Reading a helical minibinder's interface through its substitutions

The target is an OmpR/PhoB-type domain-containing protein from an Erysipelotrichaceae bacterium, and the sequence used may be just one domain of it.

Target sequence: MEINMKLHLNKETRTVTSNGKSSRLTPIEYDILSYLMKHEDEVKSPEEIYQNVWKDDPFDCHLVISVHMRHIREKIEINPSRPQLIRVLRGKGYRFRESE

Starting design: NDEDERQEEAKKLISMMEQLAKAAENGEQSRPTMLKAMKALRKQIKEFLKTNPDEDDVYVEELKEYLDAAEESIEDMEQ

This is the structural model for those sequences.
Amino acid sequence: MEINMKLHLNKETRTVTSNGKSSRLTPIEYDILSYLMKHEDEVKSPEEIYQNVWKDDPFDCHLVISVHMRHIREKIEINPSRPQLIRVLRGKGYRFRESE
Amino acid sequence: NDEDERQEEAKKLISMMEQLAKAAENGEQSRPTMLKAMKALRKQIKEFLKTNPDEDDVYVEELKEYLDAAEESIEDMEQ
Repeated sequence: MEINMKLHLNKETRTVTSNGKSSRLTPIEYDILSYLMKHEDEVKSPEEIYQNVWKDDPFDCHLVISVHMRHIREKIEINPSRPQLIRVLRGKGYRFRESE
Repeated sequence: NDEDERQEEAKKLISMMEQLAKAAENGEQSRPTMLKAMKALRKQIKEFLKTNPDEDDVYVEELKEYLDAAEESIEDMEQ
């Protein structure tokens, strides 16, 4: 039985706390996760994520975003291979949803 | 066992994708070089999924996402 606990981001340390476990995020990982959490339940395309986080025109962003997303999931998901918080909607993008 | 061998192959493909993404993010490789490497990796992932279609495999879903990302990136680079 798993208890669904809310994520807590610490901006000063770039640390995410989930299920009592704290993990340090790279600056990019923090910015991506923070962006998605501010837009909970909204589907964000890799291009939107890239442009918001890198502040630059997207280039090869699908690959770059997918790898960073996997690293974030390893730090916040109970099972990164079957994510519950950050889900992909194929052909559209990524969505953060924490609540039931 | 066969599950362990499949998982090790999947991990190798994941690591290769991550290395390629890092090179792309840092802008350290030419576009032709990146495109060639991406196409080679796409081919390897497709072959792995074709011969290992186990829906319960831990890494299969991750590789499907990476394959989708590779396809989109190749499409963008070829425009």

The starting design is a 79-residue, three-helix minibinder that sits on a target helix running from about Cys61 to Glu74. From the binder's first helix, Met17, Leu20 and Ala21 rest on target Leu63, Ile14 and Glu18 meet target Arg70, and Glu25 hydrogen-bonds to target His68. The second helix touches target Phe59 through Arg31 and target Leu63 through Met38. On the third, binder Tyr66 lies across target Ser66, Val67 and Arg70, while binder Glu62, Glu65 and Asp68 pair with target Arg70, Arg73 and Arg90, respectively.

Nothing here has been assayed, so every structure and every effect on binding is a model's prediction. All substitutions are in the binder, and each variant is built on and compared with the best design so far, the incumbent.

1. The predicted binding verdict on K64T is steady. Binder Lys64, on the third helix, has no lasting contact with the target, and the shorter, neutral threonine has none either. Elsewhere, binder Ala24 comes to touch target Asp60 and binder Glu62 loses a hydrogen bond to target Ser81, with little net effect. The starting design remains the incumbent.

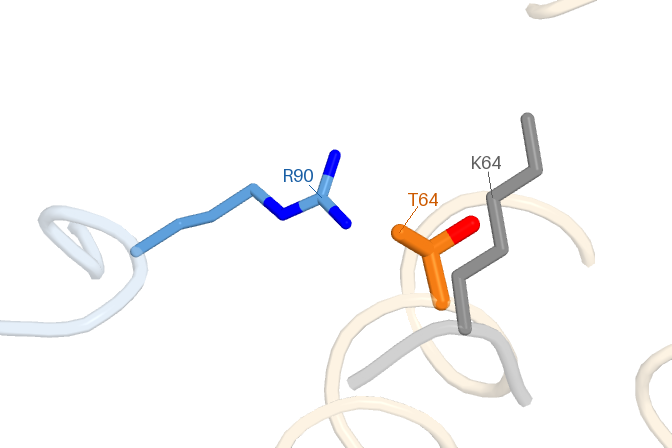
K64T near target Arg90, with the old side chain in gray, the new one in orange and the target in blue. Each close-up shows one of several predicted models, with close polar atoms joined by dashes; only those that persist from model to model count as bonds in the text.

2. I14R together with E72R seems to enhance predicted affinity. On the first helix, binder Arg14 lies against target Arg70 as the isoleucine did, although two positive charges are now close. On the third, binder Arg72 keeps the glutamate's contact with target His62 and also reaches target Gly91, hydrogen-bonding to its backbone. Binder Tyr66 trades packing against target Arg70 for a hydrogen bond to it, and binder Asp68 loses its salt bridge to target Arg90. Arginine's reach and hydrogen-bond donors plausibly help at position 72, but the credit cannot be divided between the substitutions. Both are carried forward.

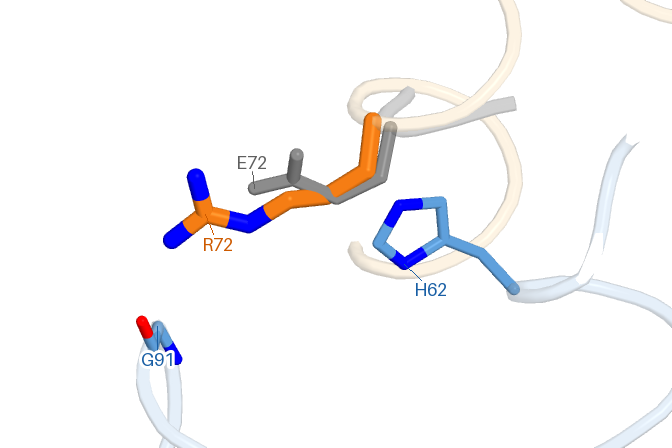
E72R with target His62 and Gly91.

3. Computed against the incumbent, S73D comes out positive for binding. Binder Ser73, on the third helix, hydrogen-bonds to target Asp60. The aspartate instead nestles against target Asp60 and His62, hydrogen-bonding to His62 and to the backbone of target Cys61, His62 and Leu63. These residues begin a helix, where backbone NH groups lack their usual partners and a carboxylate makes a natural cap. That probably explains why an acid is welcome so near another acid. Binder Arg31 also gains a salt bridge to target Asp60, and S73D joins the incumbent.

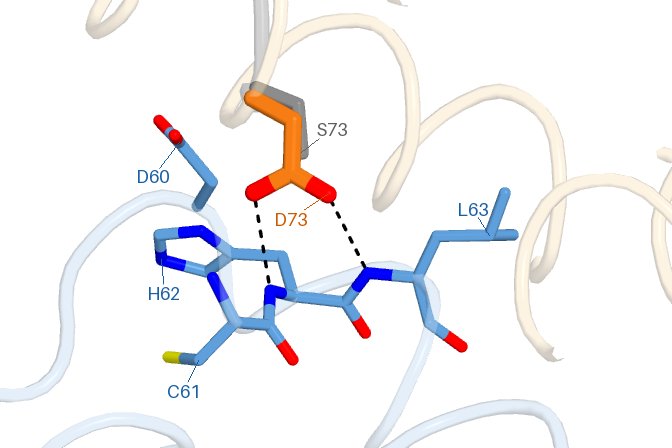
S73D with target Asp60, Cys61, His62 and Leu63.

4. For Y66T, the modelled verdict is that binding worsens. Binder Tyr66 stretches from the third helix over target Leu63, Ser66, Val67 and Arg70, and hydrogen-bonds to that arginine. Threonine only grazes target Leu63. It has a hydroxyl too, but neither the ring's broad surface nor its reach, so it likely leaves the middle of the interface underfilled. The tyrosine stays.

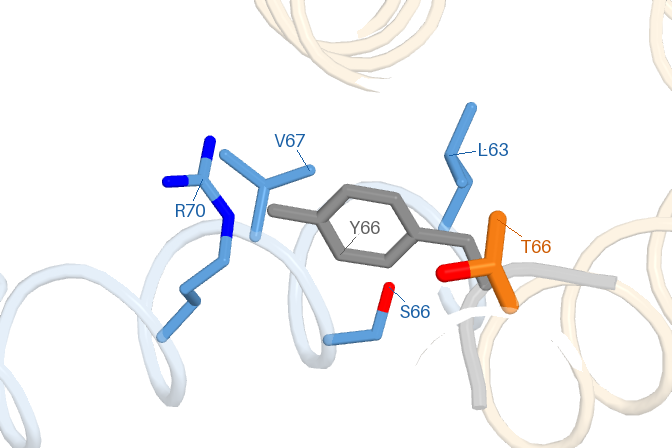
Y66T with target Leu63, Ser66, Val67 and Arg70.

5. A24F with E65Y seems to diminish predicted affinity sharply. In the incumbent, binder Ala24 on the first helix just brushes target Val64, while binder Glu65 on the third forms a salt bridge with target Arg73 and rests on target Val88. The model finds no reliable placement for the variant, so there are no new contacts to read. Phenylalanine may be too bulky for its spot, and tyrosine gives up a charge pair, but either or both could be responsible. Neither is kept.

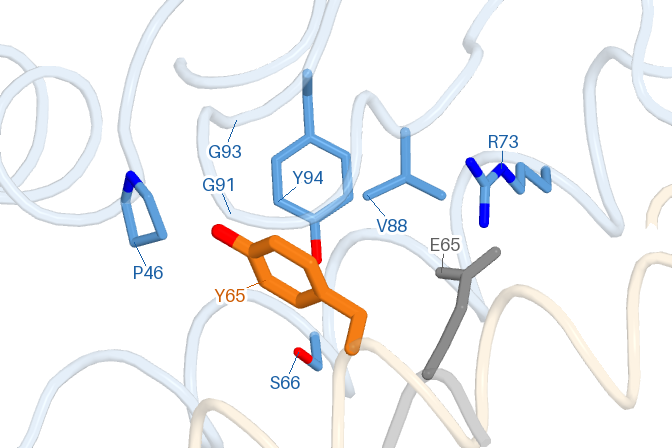
E65Y amid target residues including Ser66, Arg73, Val88 and Tyr94.

6. Set against the incumbent, K64Q is computed to be negative for binding. Where binder Lys64 has no regular partner, glutamine touches target Arg90. Meanwhile, binder Glu55 and Asp56 lose their links to target Arg82, and binder Tyr66 comes off target Leu63. Those losses may outweigh the new contact, though why they occur is unclear. Removing the lysine's charge is an unconvincing explanation by itself, since threonine did that without a penalty in the starting design. Lys64 is retained.

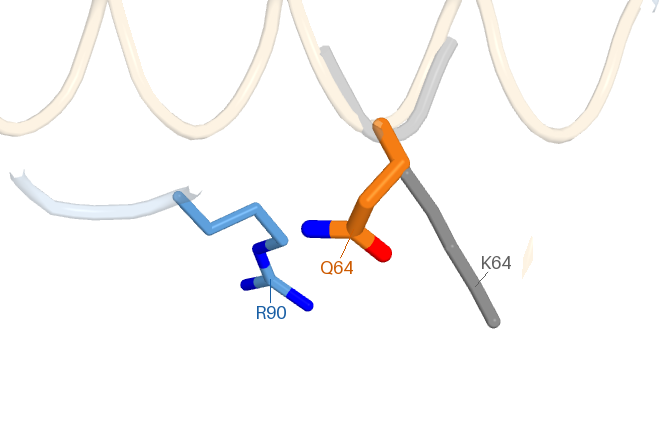
K64Q with target Arg90.

7. The predicted verdict on R31Q is weaker binding. Binder Arg31, on the second helix, forms a salt bridge with target Asp60, whereas the shorter, uncharged glutamine merely skims target Phe59. The binder's links to target Arg82 go too. With binder Asp73 also beside target Asp60, a positive charge here may be especially useful for offsetting the neighboring acids. The incumbent keeps its arginine.

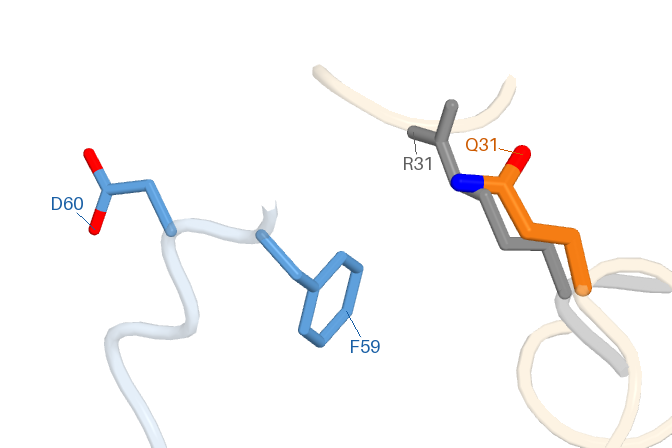
R31Q with target Phe59 and Asp60.

8. Q29I seems to enhance affinity in the model. Binder position 29 lies in the loop between the first two helices, and neither glutamine nor isoleucine holds a contact with the target. Nearby, binder Met34 settles against target Asp60, while binder Glu55 loses a backbone hydrogen bond to target Arg82. A β-branched residue might restrict the loop and shift the second helix, but the contacts do not establish a cause. Ile29 is carried forward.

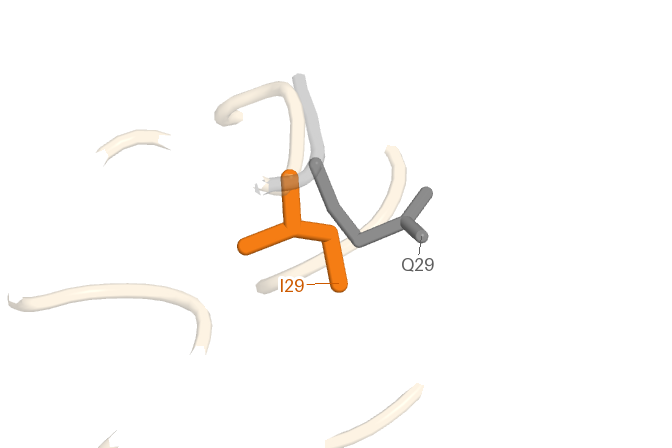
Q29I, with no target residue close enough to be drawn.

9. Relative to the incumbent, R14Q is computed as negative for binding. Binder Arg14 lies against target Arg70 despite their like charges. Glutamine removes that repulsion and hydrogen-bonds to Arg70, which looks attractive on paper. However, binder Tyr66 loses its own hydrogen bond to target Arg70, and binder Glu62 no longer packs against it. The arrangement of side chains around this arginine may matter more than any single pairing. Binder Arg14 stays, although this does not show that it beats the original isoleucine.

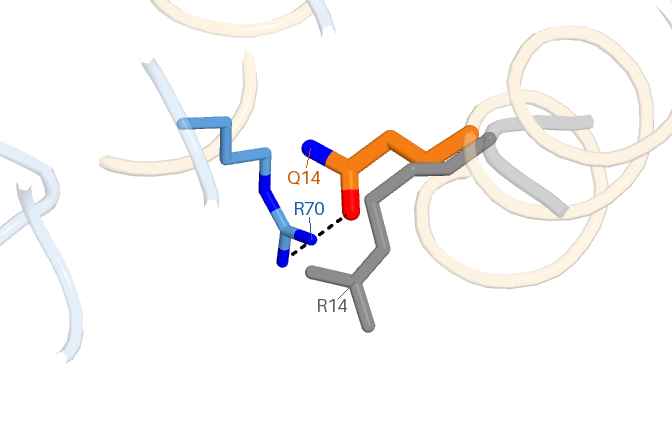
R14Q with target Arg70.

10. On M77L, the model's verdict is that binding worsens. Binder Met77, near the end of the third helix, leans on target Asp60, and leucine fails to maintain that contact. Binder Arg31 and Met34 also lose hold of target Asp60, and the salt bridge that binder Arg72 by now makes with target Glu47 disappears. Methionine's longer, unbranched chain probably reaches where leucine cannot, helping to keep this end seated. Leucine is not adopted.

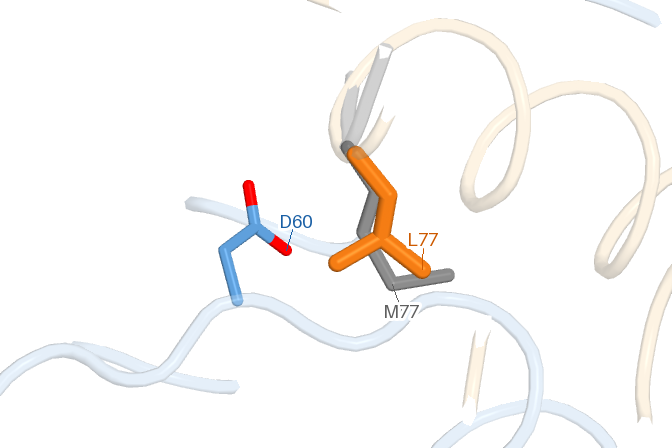
M77L with target Asp60.

11. A69F plus R72H seems to diminish predicted affinity by a large margin. On the third helix, binder Ala69 fits against target His62 and Leu63. Phenylalanine keeps His62, leaves Leu63 and extends to target Pro46, Ser66 and Tyr94. Binder His72 still touches target His62, but lacks the arginine's hydrogen bond to it and the salt bridge to target Glu47. Binder Tyr66 also loses target Arg70, and binder Asp73 its bond to the backbone of target Cys61. The new ring may wedge the helices apart, or the lost charge pair may dominate, and this variant cannot separate the two. Both substitutions are dropped.

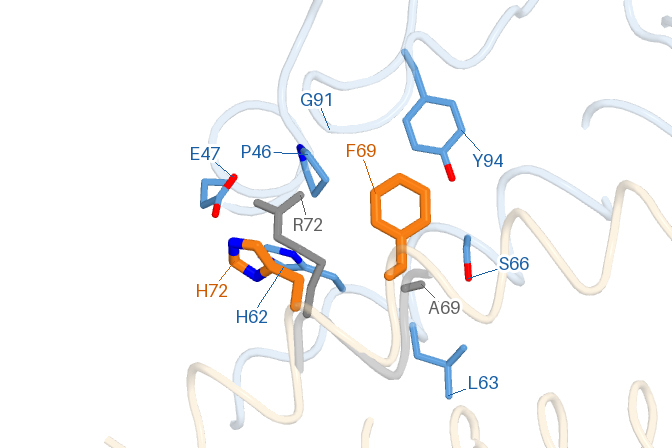
A69F and R72H with target Pro46, Glu47, His62, Leu63, Ser66, Gly91 and Tyr94.

12. Computed against the incumbent, K46Q is flat for binding. Binder position 46, on the second helix, does not engage the target as either lysine or glutamine, and the interface is unchanged. That fits an exchange of long polar side chains away from the site. The incumbent stands.

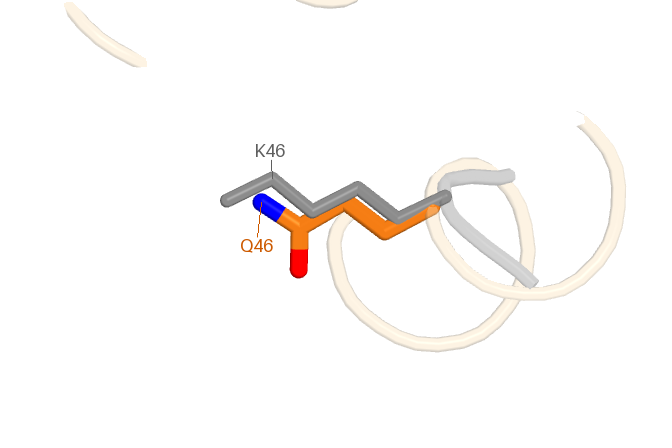
K46Q, with no target residue near enough to appear.

13. The predicted verdict on D2A is steady binding. Binder Asp2, at the start of the first helix, has no stable target contact, and neither does alanine. The hydrogen bond from binder Arg72 to target His62 drops out, apparently at little cost. The substitution is not carried forward.

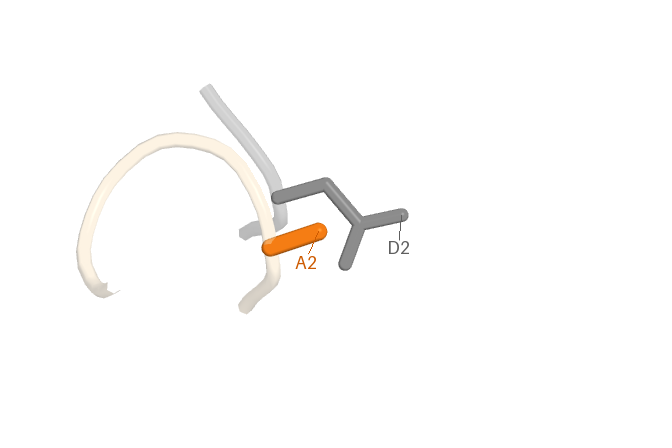
D2A, with no target residue within drawing distance.

14. R31H seems to diminish modelled affinity. Binder His31 rests on target Phe59 but gives up the arginine's salt bridge to target Asp60, and binder Asp73 loses its bond to the backbone of target Cys61. Histidine is shorter than arginine and mostly neutral at physiological pH. Together with the glutamine result, this suggests that the position needs a long, positive side chain, and that contact with target Phe59 is no replacement. Arg31 remains.

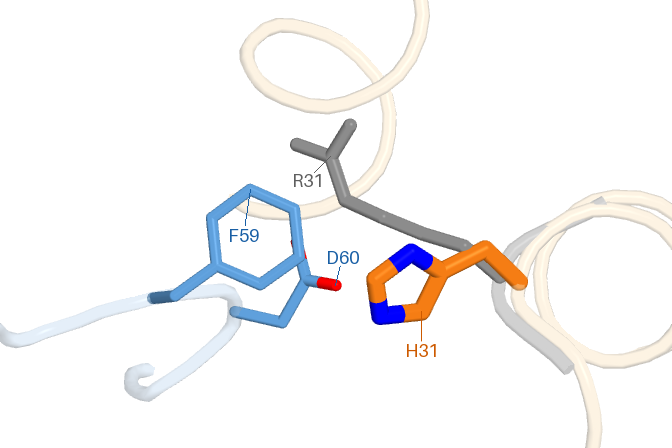
R31H with target Phe59 and Asp60.

15. Against the incumbent, E18P with D73S is computed to be strongly negative for binding. Binder Glu18 normally lies on target Val67 and pairs with target Arg70, while binder Asp73 caps the target helix. The variant has no dependable bound arrangement. Proline removes a charge and tends to disrupt a helix, and serine undoes an earlier gain. Since earlier designs dock with Ser73, proline is the stronger suspect, but it is not tested alone. Neither substitution is kept.

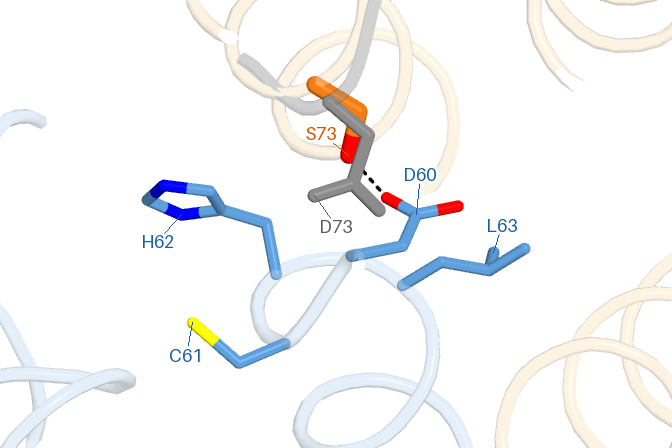
D73S with target Asp60, Cys61, His62 and Leu63.

16. For E18D, the predicted verdict is weaker binding. Binder Asp18 preserves the salt bridge to target Arg70 but, being a methylene shorter, loses the glutamate's contact with target Val67. Binder Tyr66 also slips off target Leu63. Compensating contacts, including a salt bridge from binder Arg14 to target Glu74, evidently fall short. Length appears to matter here along with charge, and Glu18 stays.

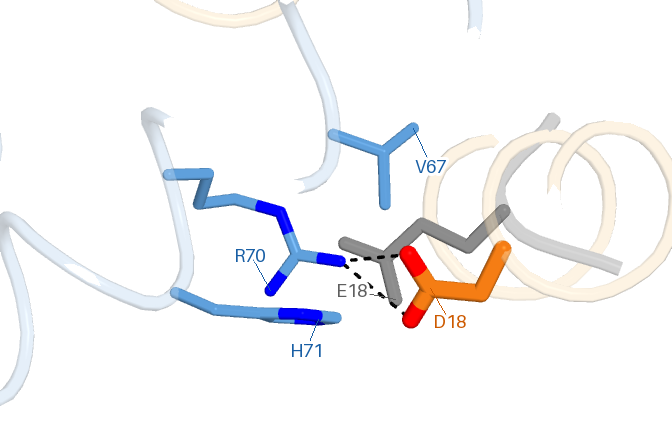
E18D with target Val67, Arg70 and His71.

The best design overall is variant 8, which carries I14R, Q29I, E72R and S73D. It is predicted to bind far better than the starting design, and the model places it on the target with confidence.

Final design: NDEDERQEEAKKLRSMMEQLAKAAENGEISRPTMLKAMKALRKQIKEFLKTNPDEDDVYVEELKEYLDAAERDIEDMEQ

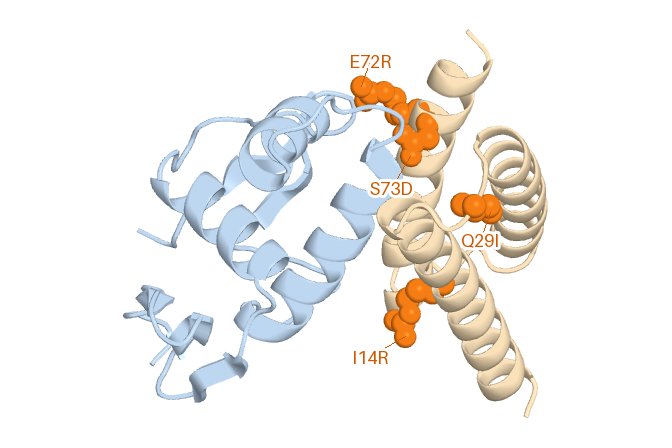
The whole final complex, with the target in pale blue, the binder in pale orange and the side chains that differ from the start as orange spheres.

For this target, the predictions favor a well-covered nonpolar center with carefully placed charges around it. Target Leu63, Val64 and Val67 form that center, met by binder Met17, Ala21, Met38 and the large ring of Tyr66. At the start of the target helix, the model prefers an aspartate at binder position 73 to cap the backbone, with an arginine at 31 and a methionine at 77 against target Asp60. Binder Arg72 pairs with target Glu47, and Ile29 helps without any direct contact.

On the basic side, target Arg70 is best served by a full-length glutamate at binder position 18, accompanied by binder Glu62, Tyr66 and Arg14, the last preferred over glutamine. Binder Asp56, Glu65 and Asp68 pair with target Arg82, Arg73 and Arg90, though none is tested alone.

The predictions argue against shrinking binder positions 18 or 66, neutralizing 31, or putting leucine at 77 or glutamine at 64. Aromatic rings at 24, 65 or 69, histidine at 72 and proline at 18 also deserve caution, with the caveat that each appears only alongside another substitution.